Substitutions in a nanobody against a MazF family transcriptional regulator

The surface that this nanobody covered on its target, a MazF family transcriptional regulator, was made up of several strands, their adjoining loops, a short helical stretch and the N-terminal tail. Every structure and outcome described here was computed, and none was measured.

Target sequence: MNFMQISYKQGDIIFVPYPYTDLTQTKKRPVIIISKNQINKENYIVAKITSVIRNDEFSFVLHEKDLDTKLNKPSEVRTNEIFTIHKTLVIKKFARLTKSVLKELTTKIQDNISTE

Starting nanobody, numbered sequentially along the chain: QVQLVEYGGGSVQAGGYLRLSCVASGSISSFFFMGWYRQAPGKERELVASIYGPSYTIYADSVKGRFTISRDNAKNTVYLQMNSLKPEDTAVYYCAAATPDNLSKPYWGQGTQVTVSS

Predicted complex (target, then binder):
């Protein structure tokens, strides 16, 4: 199959379908691409974004200055909620993190999974 | 092994209609995602319409109000009703599907040609 498709980049915030465990909530959800561009061939590694602010050890709170567009609601990245999704299932791009904030975020995620 | 086969492609005049179907066969229980994509020569493949879970649908802006996606889970089939067809809808149409436990590896059909003449 020969496809020409838009490629999203590390730091892009995209909407994706998200199957909740009970599957009754099959709405779209914002996620951020955390995987490097050179490994983003067919799939993206993404972290969940939520408007439920917990301010716990997994919270990475997003501010308007961290993005290239305005947020509708206060939001945080859940640095412990990571999954993969195929590029064709991406619904659309919503926003992009600044380079400095992306570095901060990926460092936090790396710290969560480094060896003890 | 899972196979997706598209049916219903062909040639119609502008303003006409077609109904595509995509039938999944093989050892598969259910899909979370089913969708239609299209690719015209020299252009990028684009999403046309998709359906997630039982009823959450997404449409490309260029087809909203003209195309309708639906699914029959008992038959593992997804449909695309295409009304008010325009020459710019001319493309190869591809079916795609993914299971809830593996959104990283969707299945694809071979494609079916749709040609809309003015």
């Amino acid at each position: 199959m020969n496809f020409m498709q838009i490629s999203y980049k590390q730091g892009d915030i995209i909407f994706v379908p998200y199957p909740y465990t009970d599957l009754t909530q099959t709405k779209k959800r914002p996620v951020i691409i955390i995987s490097k561009n050179q490994i983003n061939k067919e799939n993206y590694i993404v972290a969940k974004i939520t408007s439920v602010i917990r301010n716990d050890e997994f919270s990475f709170v997003l501010h308007e200055k961290d993005l290239d567009t305005k947020l509708n609601k206060p939001s945080e990245v859940r640095t412990n909620e990571i999954f993969t999704i195929h590029k064709t299932l991406v619904i659309k791009k919503f926003a992009r993190l600044t380079k400095s904030v992306l570095k901060e975020l990926t460092t936090k995620i790396q710290d969560n999974i480094s060896t003890e | 092994q899972v196979q997706l086969v598209e049916y219903g492609g062909g040639s119609v005049q502008a303003g006409g209609y077609l109904r595509l179907s995509c039938v999944a066969s093989g050892s598969i229980s259910s899909f979370f995602f089913m969708g239609w994509y299209r690719q015209a020569p020299g252009k990028e493949r684009e999403l046309v319409a998709s359906i997630y879970g039982p009823s959450y649908t997404i449409y490309a802006d260029s087809v909203k109000g003209r195309f309708t996606i639906s699914r029959d889970n008992a038959k593992n089939t997804v449909y695309l009703q295409m009304n008010s067809l325009k020459p710019e809808d001319t493309a190869v149409y591809y079916c795609a599907a993914a299971t809830p436990d593996n959104l990283s590896k969707p299945y694809w059909g071979q494609g079916t040609q749709v040609t809309v003449s003015s």

At the start, the nanobody's CDR1 and CDR2 lay over target residues P17 to P19, T26 to K28, L89 and I91. CDR3 ran alongside target T84 and H86, while the framework met target T88 and the tail. Each design was made from the best one so far, the incumbent, and compared with it.

P100->F, in CDR3, ranked lower than the starting design. The proline had only grazed target P19, and the phenylalanine variant could not be placed reliably, so the contacts did not explain the loss.

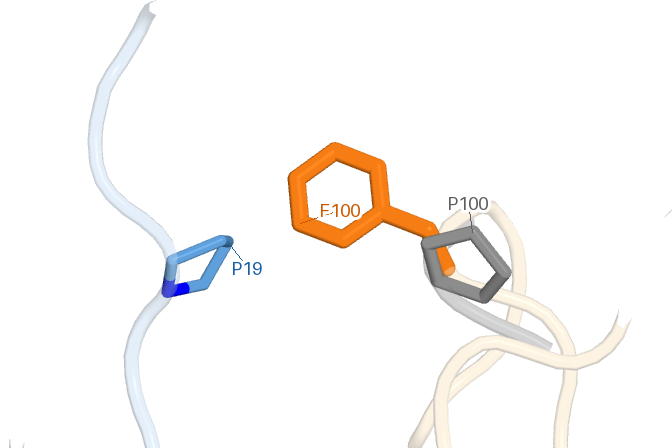
P100->F beside target P19, with the old side chain in gray, the new one in orange and the target in blue. Each close-up shows one of several predicted models, with close polar atoms joined by dashes; only those that persist from model to model count as bonds in the text.

S104->D, also in CDR3, left predicted affinity about the same. Aspartate rested against target T84 as serine had. Framework E44 gained contact with target Q5 and a hydrogen bond to the backbone of I6, without evident benefit, and the substitution was not kept.

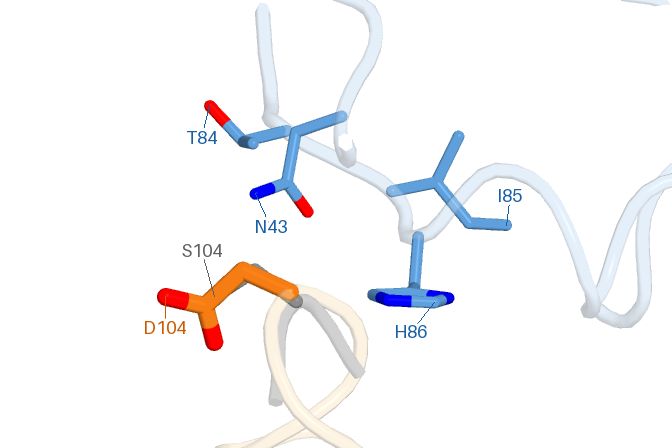
S104->D with target N43, T84, I85 and H86.

Y56->F + P106->L scored level with the incumbent. Without its hydroxyl, the CDR2 ring moved from target K27 and K28 to T26 and I91, while the CDR3 leucine took over the proline's contact with target H86. Framework W108 lost target M1. Neither substitution was carried forward from this design.

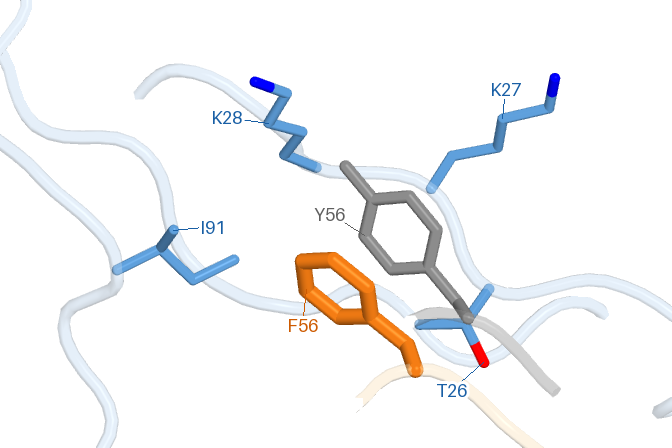
Y56->F with target T26, K27, K28 and I91.

Y56->F + I58->L, both in CDR2, also ranked about the same. The tyrosine had lain against target K27 and K28, and the isoleucine against I91. The variant's pose was too uncertain to show what replaced those contacts, and the starting design stayed.

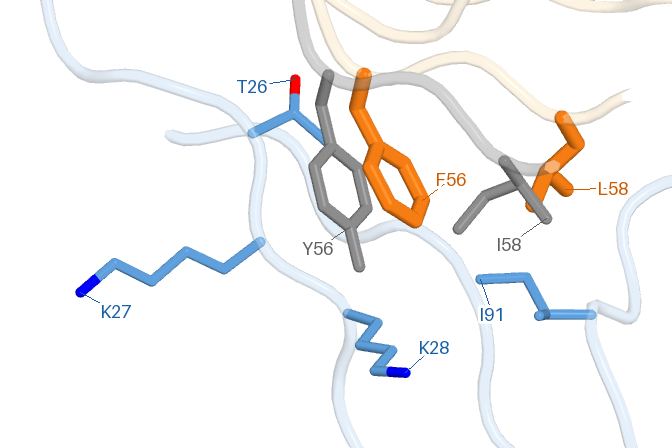
Y56->F + I58->L with target T26, K27, K28 and I91.

In CDR1, F33->L made no clear difference to the prediction. Leucine kept the ring's contact with target L89 and added P17, while the pose shifted and binder W108 lost target M1. This nonpolar patch apparently did not require an aromatic partner, but leucine offered no advantage and was dropped.

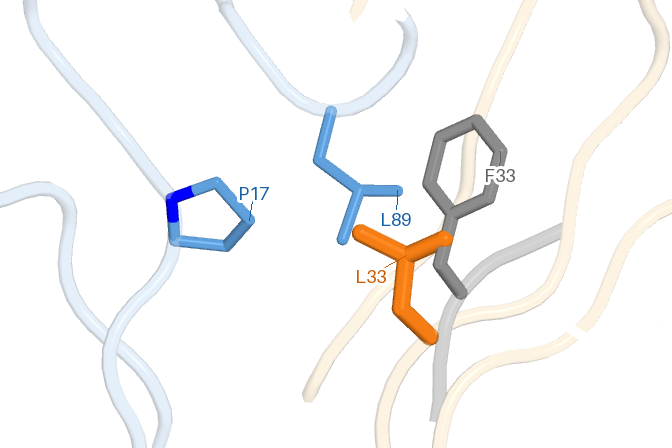
F33->L with target P17 and L89.

F32->M + G53->H came out even with the incumbent and was set aside. In CDR1, flexible, nonpolar methionine covered target P17, Y18, P19 and T26, just as phenylalanine had. In CDR2, histidine reached target Q25, where glycine had only brushed T26. Any benefit may have been offset at the tail, where binder E44 and W108 lost target M4 and M1, respectively.

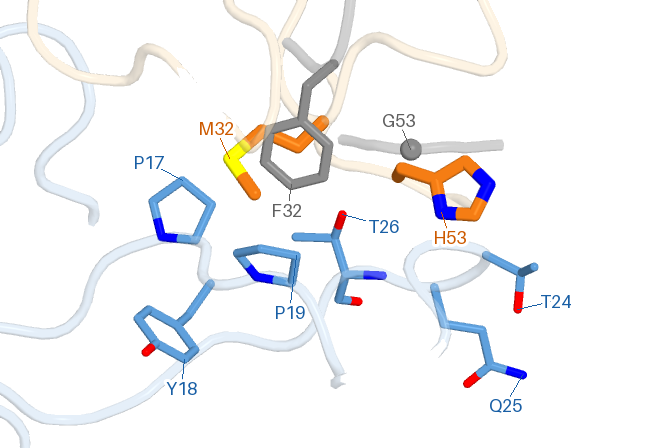
F32->M + G53->H with target P17, Y18, P19, T24, Q25 and T26.

L103->H was predicted to weaken binding. This CDR3 leucine had sat against target P19 and L89, with its backbone hydrogen-bonded to that of H86. The variant gave no dependable pose, though a flat, polar ring was plausibly a poor substitute between those nonpolar side chains.

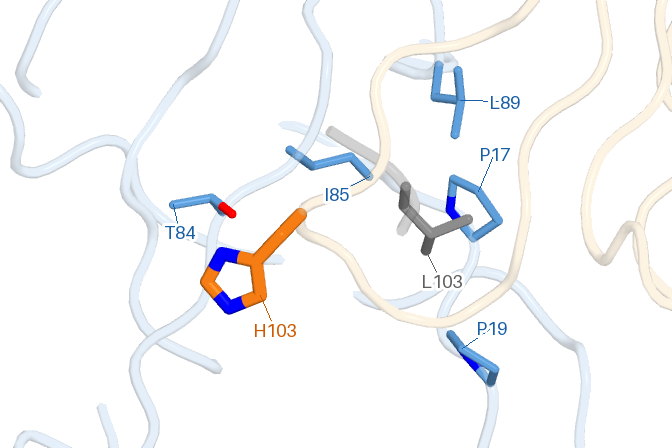
L103->H laid onto the earlier design's pose, with target P17, P19, T84, I85 and L89.

Y52->I, in CDR2, ranked higher and became the incumbent. Isoleucine retained the tyrosine's contact with target P17 and added K27. Elsewhere, binder F32 lost target T26, and binder E44 traded target M4 for Q5. A compact, branched hydrocarbon may have fitted beside the proline ring and the lysine's nonpolar stem better than a long phenol did.

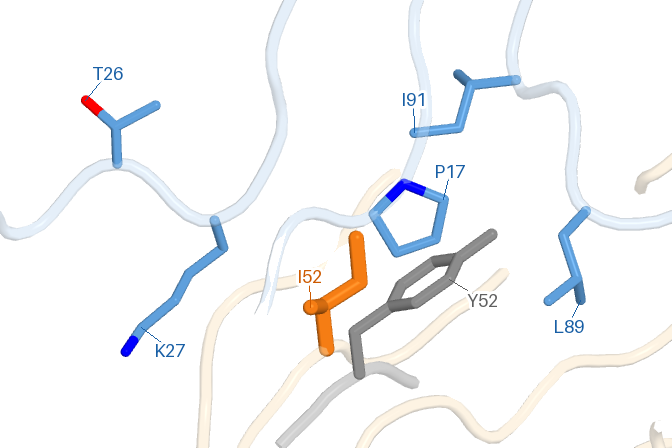
Y52->I with target P17, T26, K27, L89 and I91.

With S104->G + P106->L, predicted affinity increased greatly, and both CDR3 substitutions were carried forward. Serine had simply leaned on target T84, whereas the glycine backbone hydrogen-bonded to the backbone of T84 and to target N43. Leucine, like proline, lay against target H86. The pose shifted as well: framework Y37 exchanged its hydrogen bond to the backbone of target T88 for one to the side chain, binder Y37 and E44 both reached target F3, and E44 left Q5.

Removing the side chain at 104 probably let the loop draw close enough to pair with the target strand. Glycine was never tried alone, however, and although the leucine had appeared in an earlier neutral pair, releasing the proline's backbone constraint may have mattered here. The gain belonged to the two together.

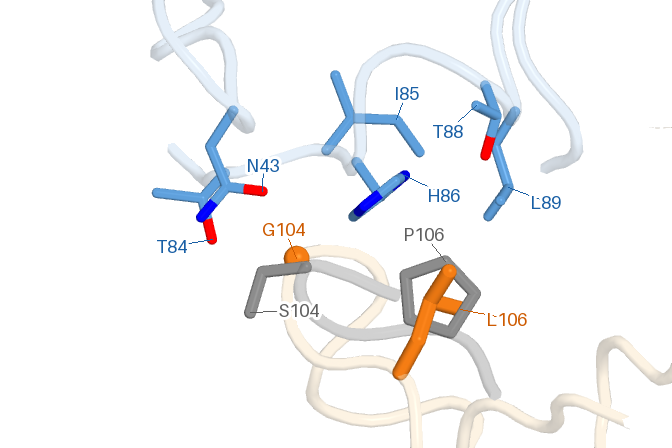
S104->G + P106->L with target N43, T84, I85, H86, T88 and L89.

L103->V scored far below the new incumbent, in which the leucine touched target I85 and L89. Valine preserved the I85 contact and the backbone bond to target H86 but no longer reached L89. Binder E44 and I58 also lost target M4 and I91, respectively. Being nonpolar was not enough, which suggested that length mattered too.

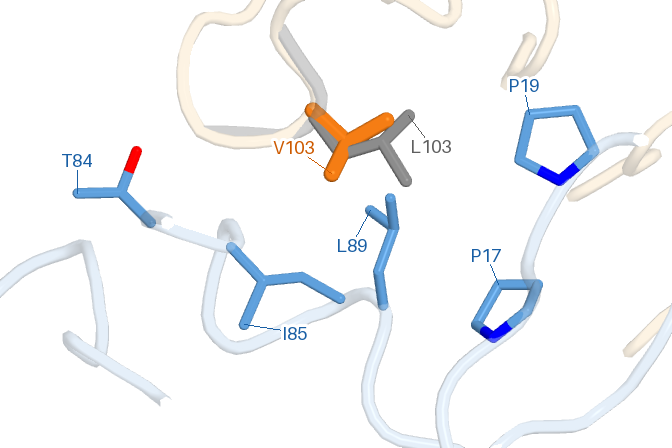
L103->V with target P17, P19, T84, I85 and L89.

L103->S came out far behind as well. No reliable pose emerged, but a small hydroxyl side chain would be expected to leave much of the leucine's space against target I85 and L89 empty.

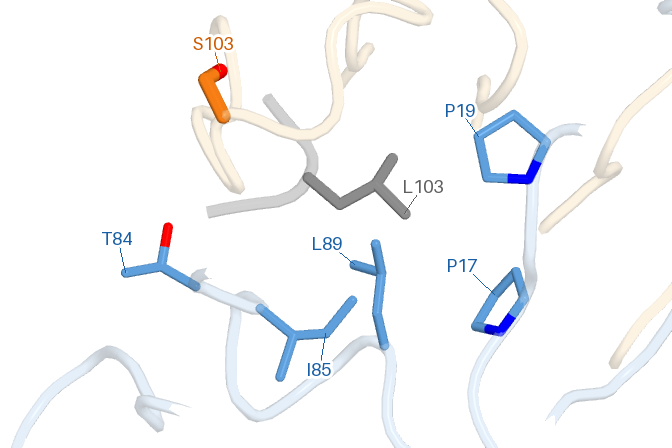
L103->S laid onto the earlier design's pose, with target P17, P19, T84, I85 and L89.

N102->Y, next door in CDR3, decreased predicted affinity. Asparagine and tyrosine alike made only glancing contact with target T84. The larger ring found no new partner, and the contacts gave no clear reason for the decline.

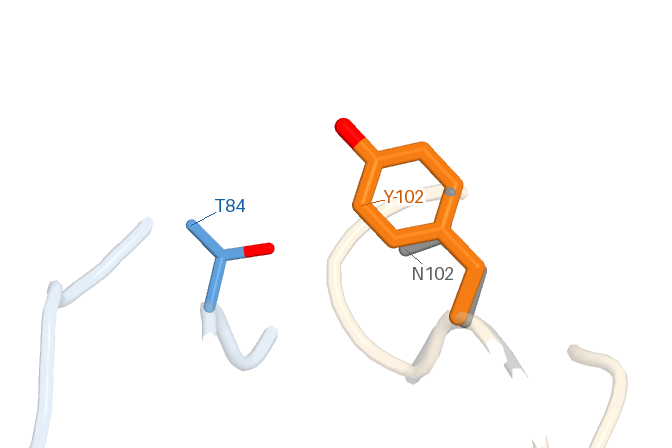
N102->Y with target T84.

P100->L + L106->F ranked far lower. Leucine at 100 stayed on target P19, against which the proline had by then settled, and phenylalanine at 106 kept target H86 and added L89. Binder Y56 replaced I58 against target I91. The contacts thus looked no poorer. Lost loop rigidity or crowding by the ring could have been responsible, but the two substitutions were not separated.

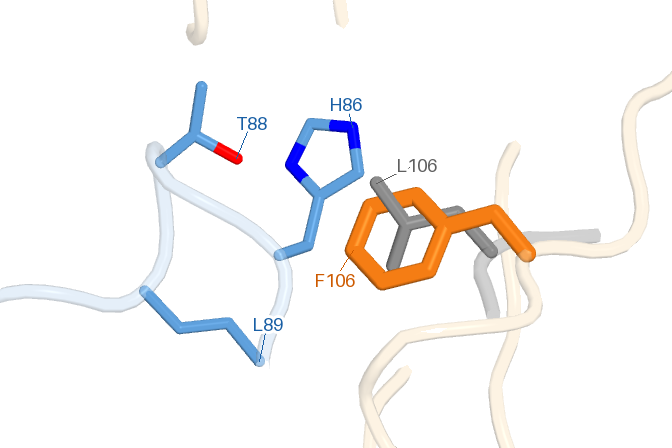
L106->F with target H86, T88 and L89.

L103->T was predicted to weaken binding sharply. Threonine kept the backbone bond to target H86, touched P19 and hydrogen-bonded to the backbone of T84, but gave up I85 and L89. Among other changes, framework Y37 lost its packing against target F3 and T88, and its hydrogen bond returned to the T88 backbone. The added polar bond apparently could not repay the lost nonpolar packing.

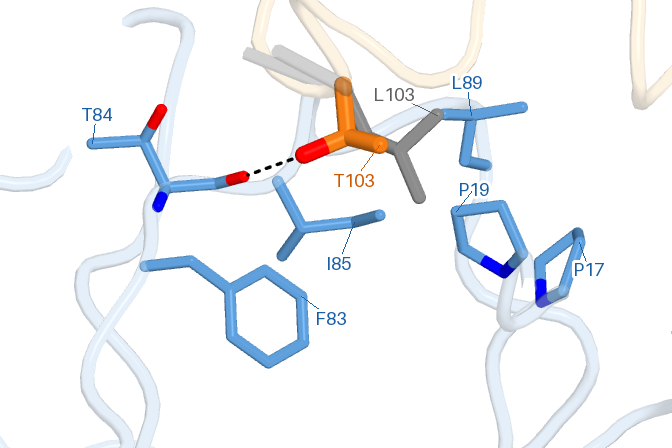
L103->T with target P17, P19, F83, T84, I85 and L89.

Y56->W scored above the incumbent and replaced it. The CDR2 tyrosine had by this stage rested on target T26 alone, while tryptophan spanned P17, T26, K28 and I91, with binder I58 losing its own contact with I91. The broad indole seemed to bridge a patch that a single ring covered only partly, consistent with the lack of gain from the earlier pairs containing phenylalanine here.

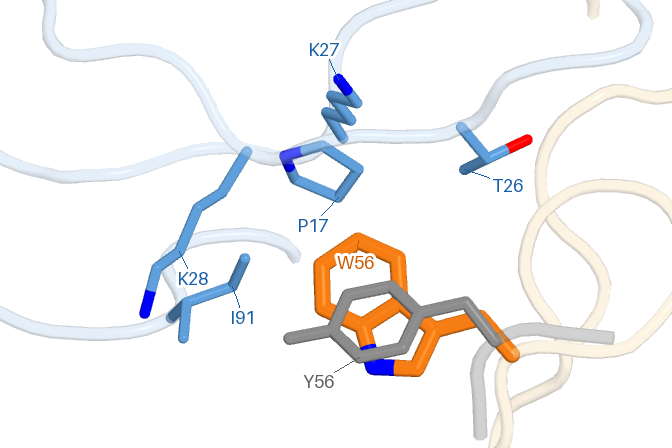
Y56->W with target P17, T26, K27, K28 and I91.

F33->Y left the ranking essentially unchanged and was not adopted. Either CDR1 ring lay against target L89, and the added hydroxyl found no hydrogen-bond partner on the target.

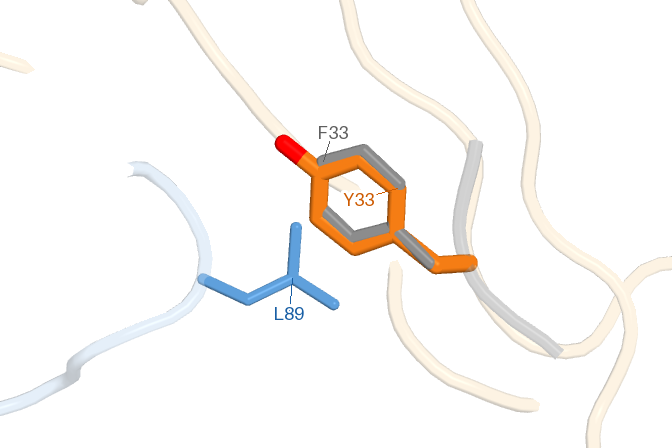
F33->Y with target L89.

G104->W decreased predicted affinity steeply. Tryptophan pressed against target T84 and I85, and binder L103 gained target P19, but the glycine's backbone hydrogen bonds to target N43 and T84 disappeared. Serine and aspartate had lacked those bonds too, in the earlier loop, suggesting that a side chain here held the backbone away from the strand.

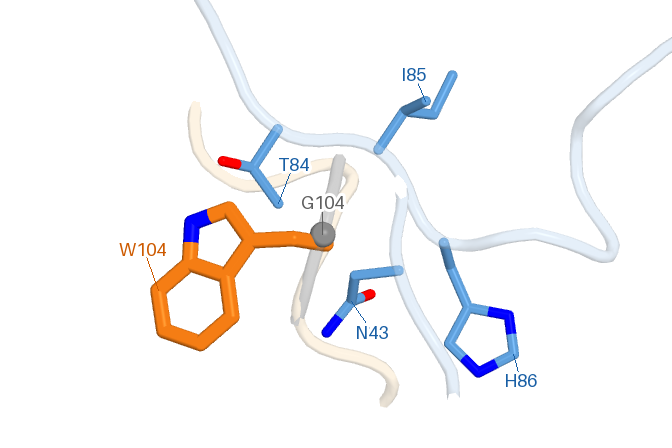
G104->W with target N43, T84, I85 and H86.

L103->K came out far behind the incumbent. Its placement was uncertain, so the new contacts were unknown. In the leucine's position against target I85 and L89, lysine would presumably have had to bury a charge among nonpolar groups.

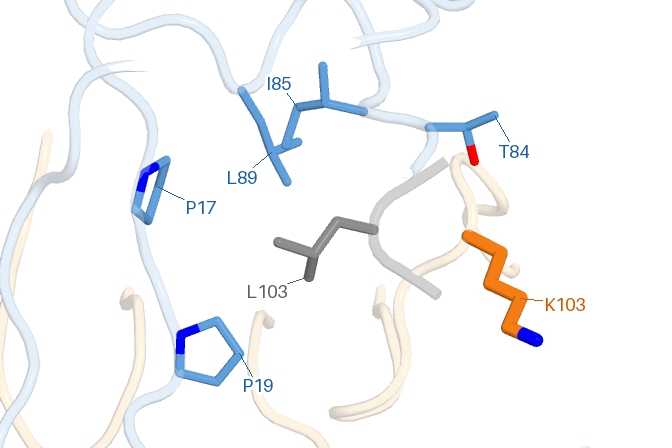
L103->K laid onto the earlier design's pose, with target P17, P19, T84, I85 and L89.

The best design overall carried Y52->I + Y56->W + S104->G + P106->L. It ranked far higher than the starting nanobody, and its interface was predicted with confidence.

Final sequence: QVQLVEYGGGSVQAGGYLRLSCVASGSISSFFFMGWYRQAPGKERELVASIIGPSWTIYADSVKGRFTISRDNAKNTVYLQMNSLKPEDTAVYYCAAATPDNLGKLYWGQGTQVTVSS

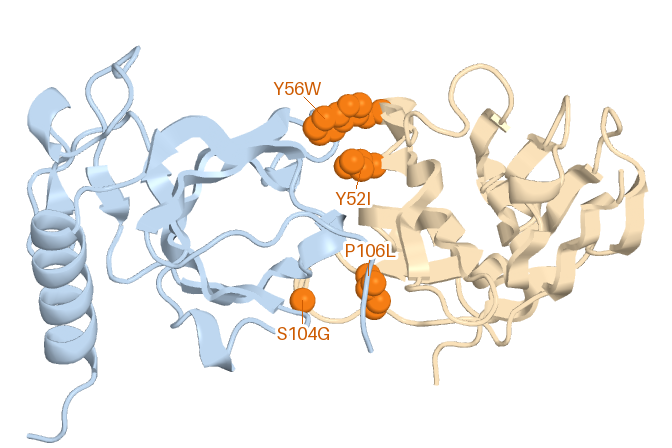
The whole final complex, with the target in pale blue, the binder in pale orange and the side chains that differ from the start as orange spheres.

Against this target, the predictions favored a CDR3 whose backbone paired with target T84 and H86 and hydrogen-bonded to N43, an arrangement reached with glycine at binder position 104 together with leucine at 106. They favored leucine at 103, nonpolar and long enough to meet both target I85 and L89, over every replacement tried. In CDR2 they preferred a compact isoleucine at 52 against target P17 and a broad tryptophan at 56 across P17, T26, K28 and I91. CDR1 positions 32 and 33 tolerated the other largely hydrophobic side chains tried. Framework Y37, E44, R45 and W108 supplied modelled contacts with target T88 and the tail, although they were never varied.

The predictions disfavored shorter, polar or charged residues at binder position 103, bulk at 104, phenylalanine at 100, tyrosine at 102, and leucine at 100 combined with phenylalanine at 106. A larger ring improved predicted binding on the patch beneath CDR2, whereas along the strand beside CDR3 a close backbone fit appeared to matter more.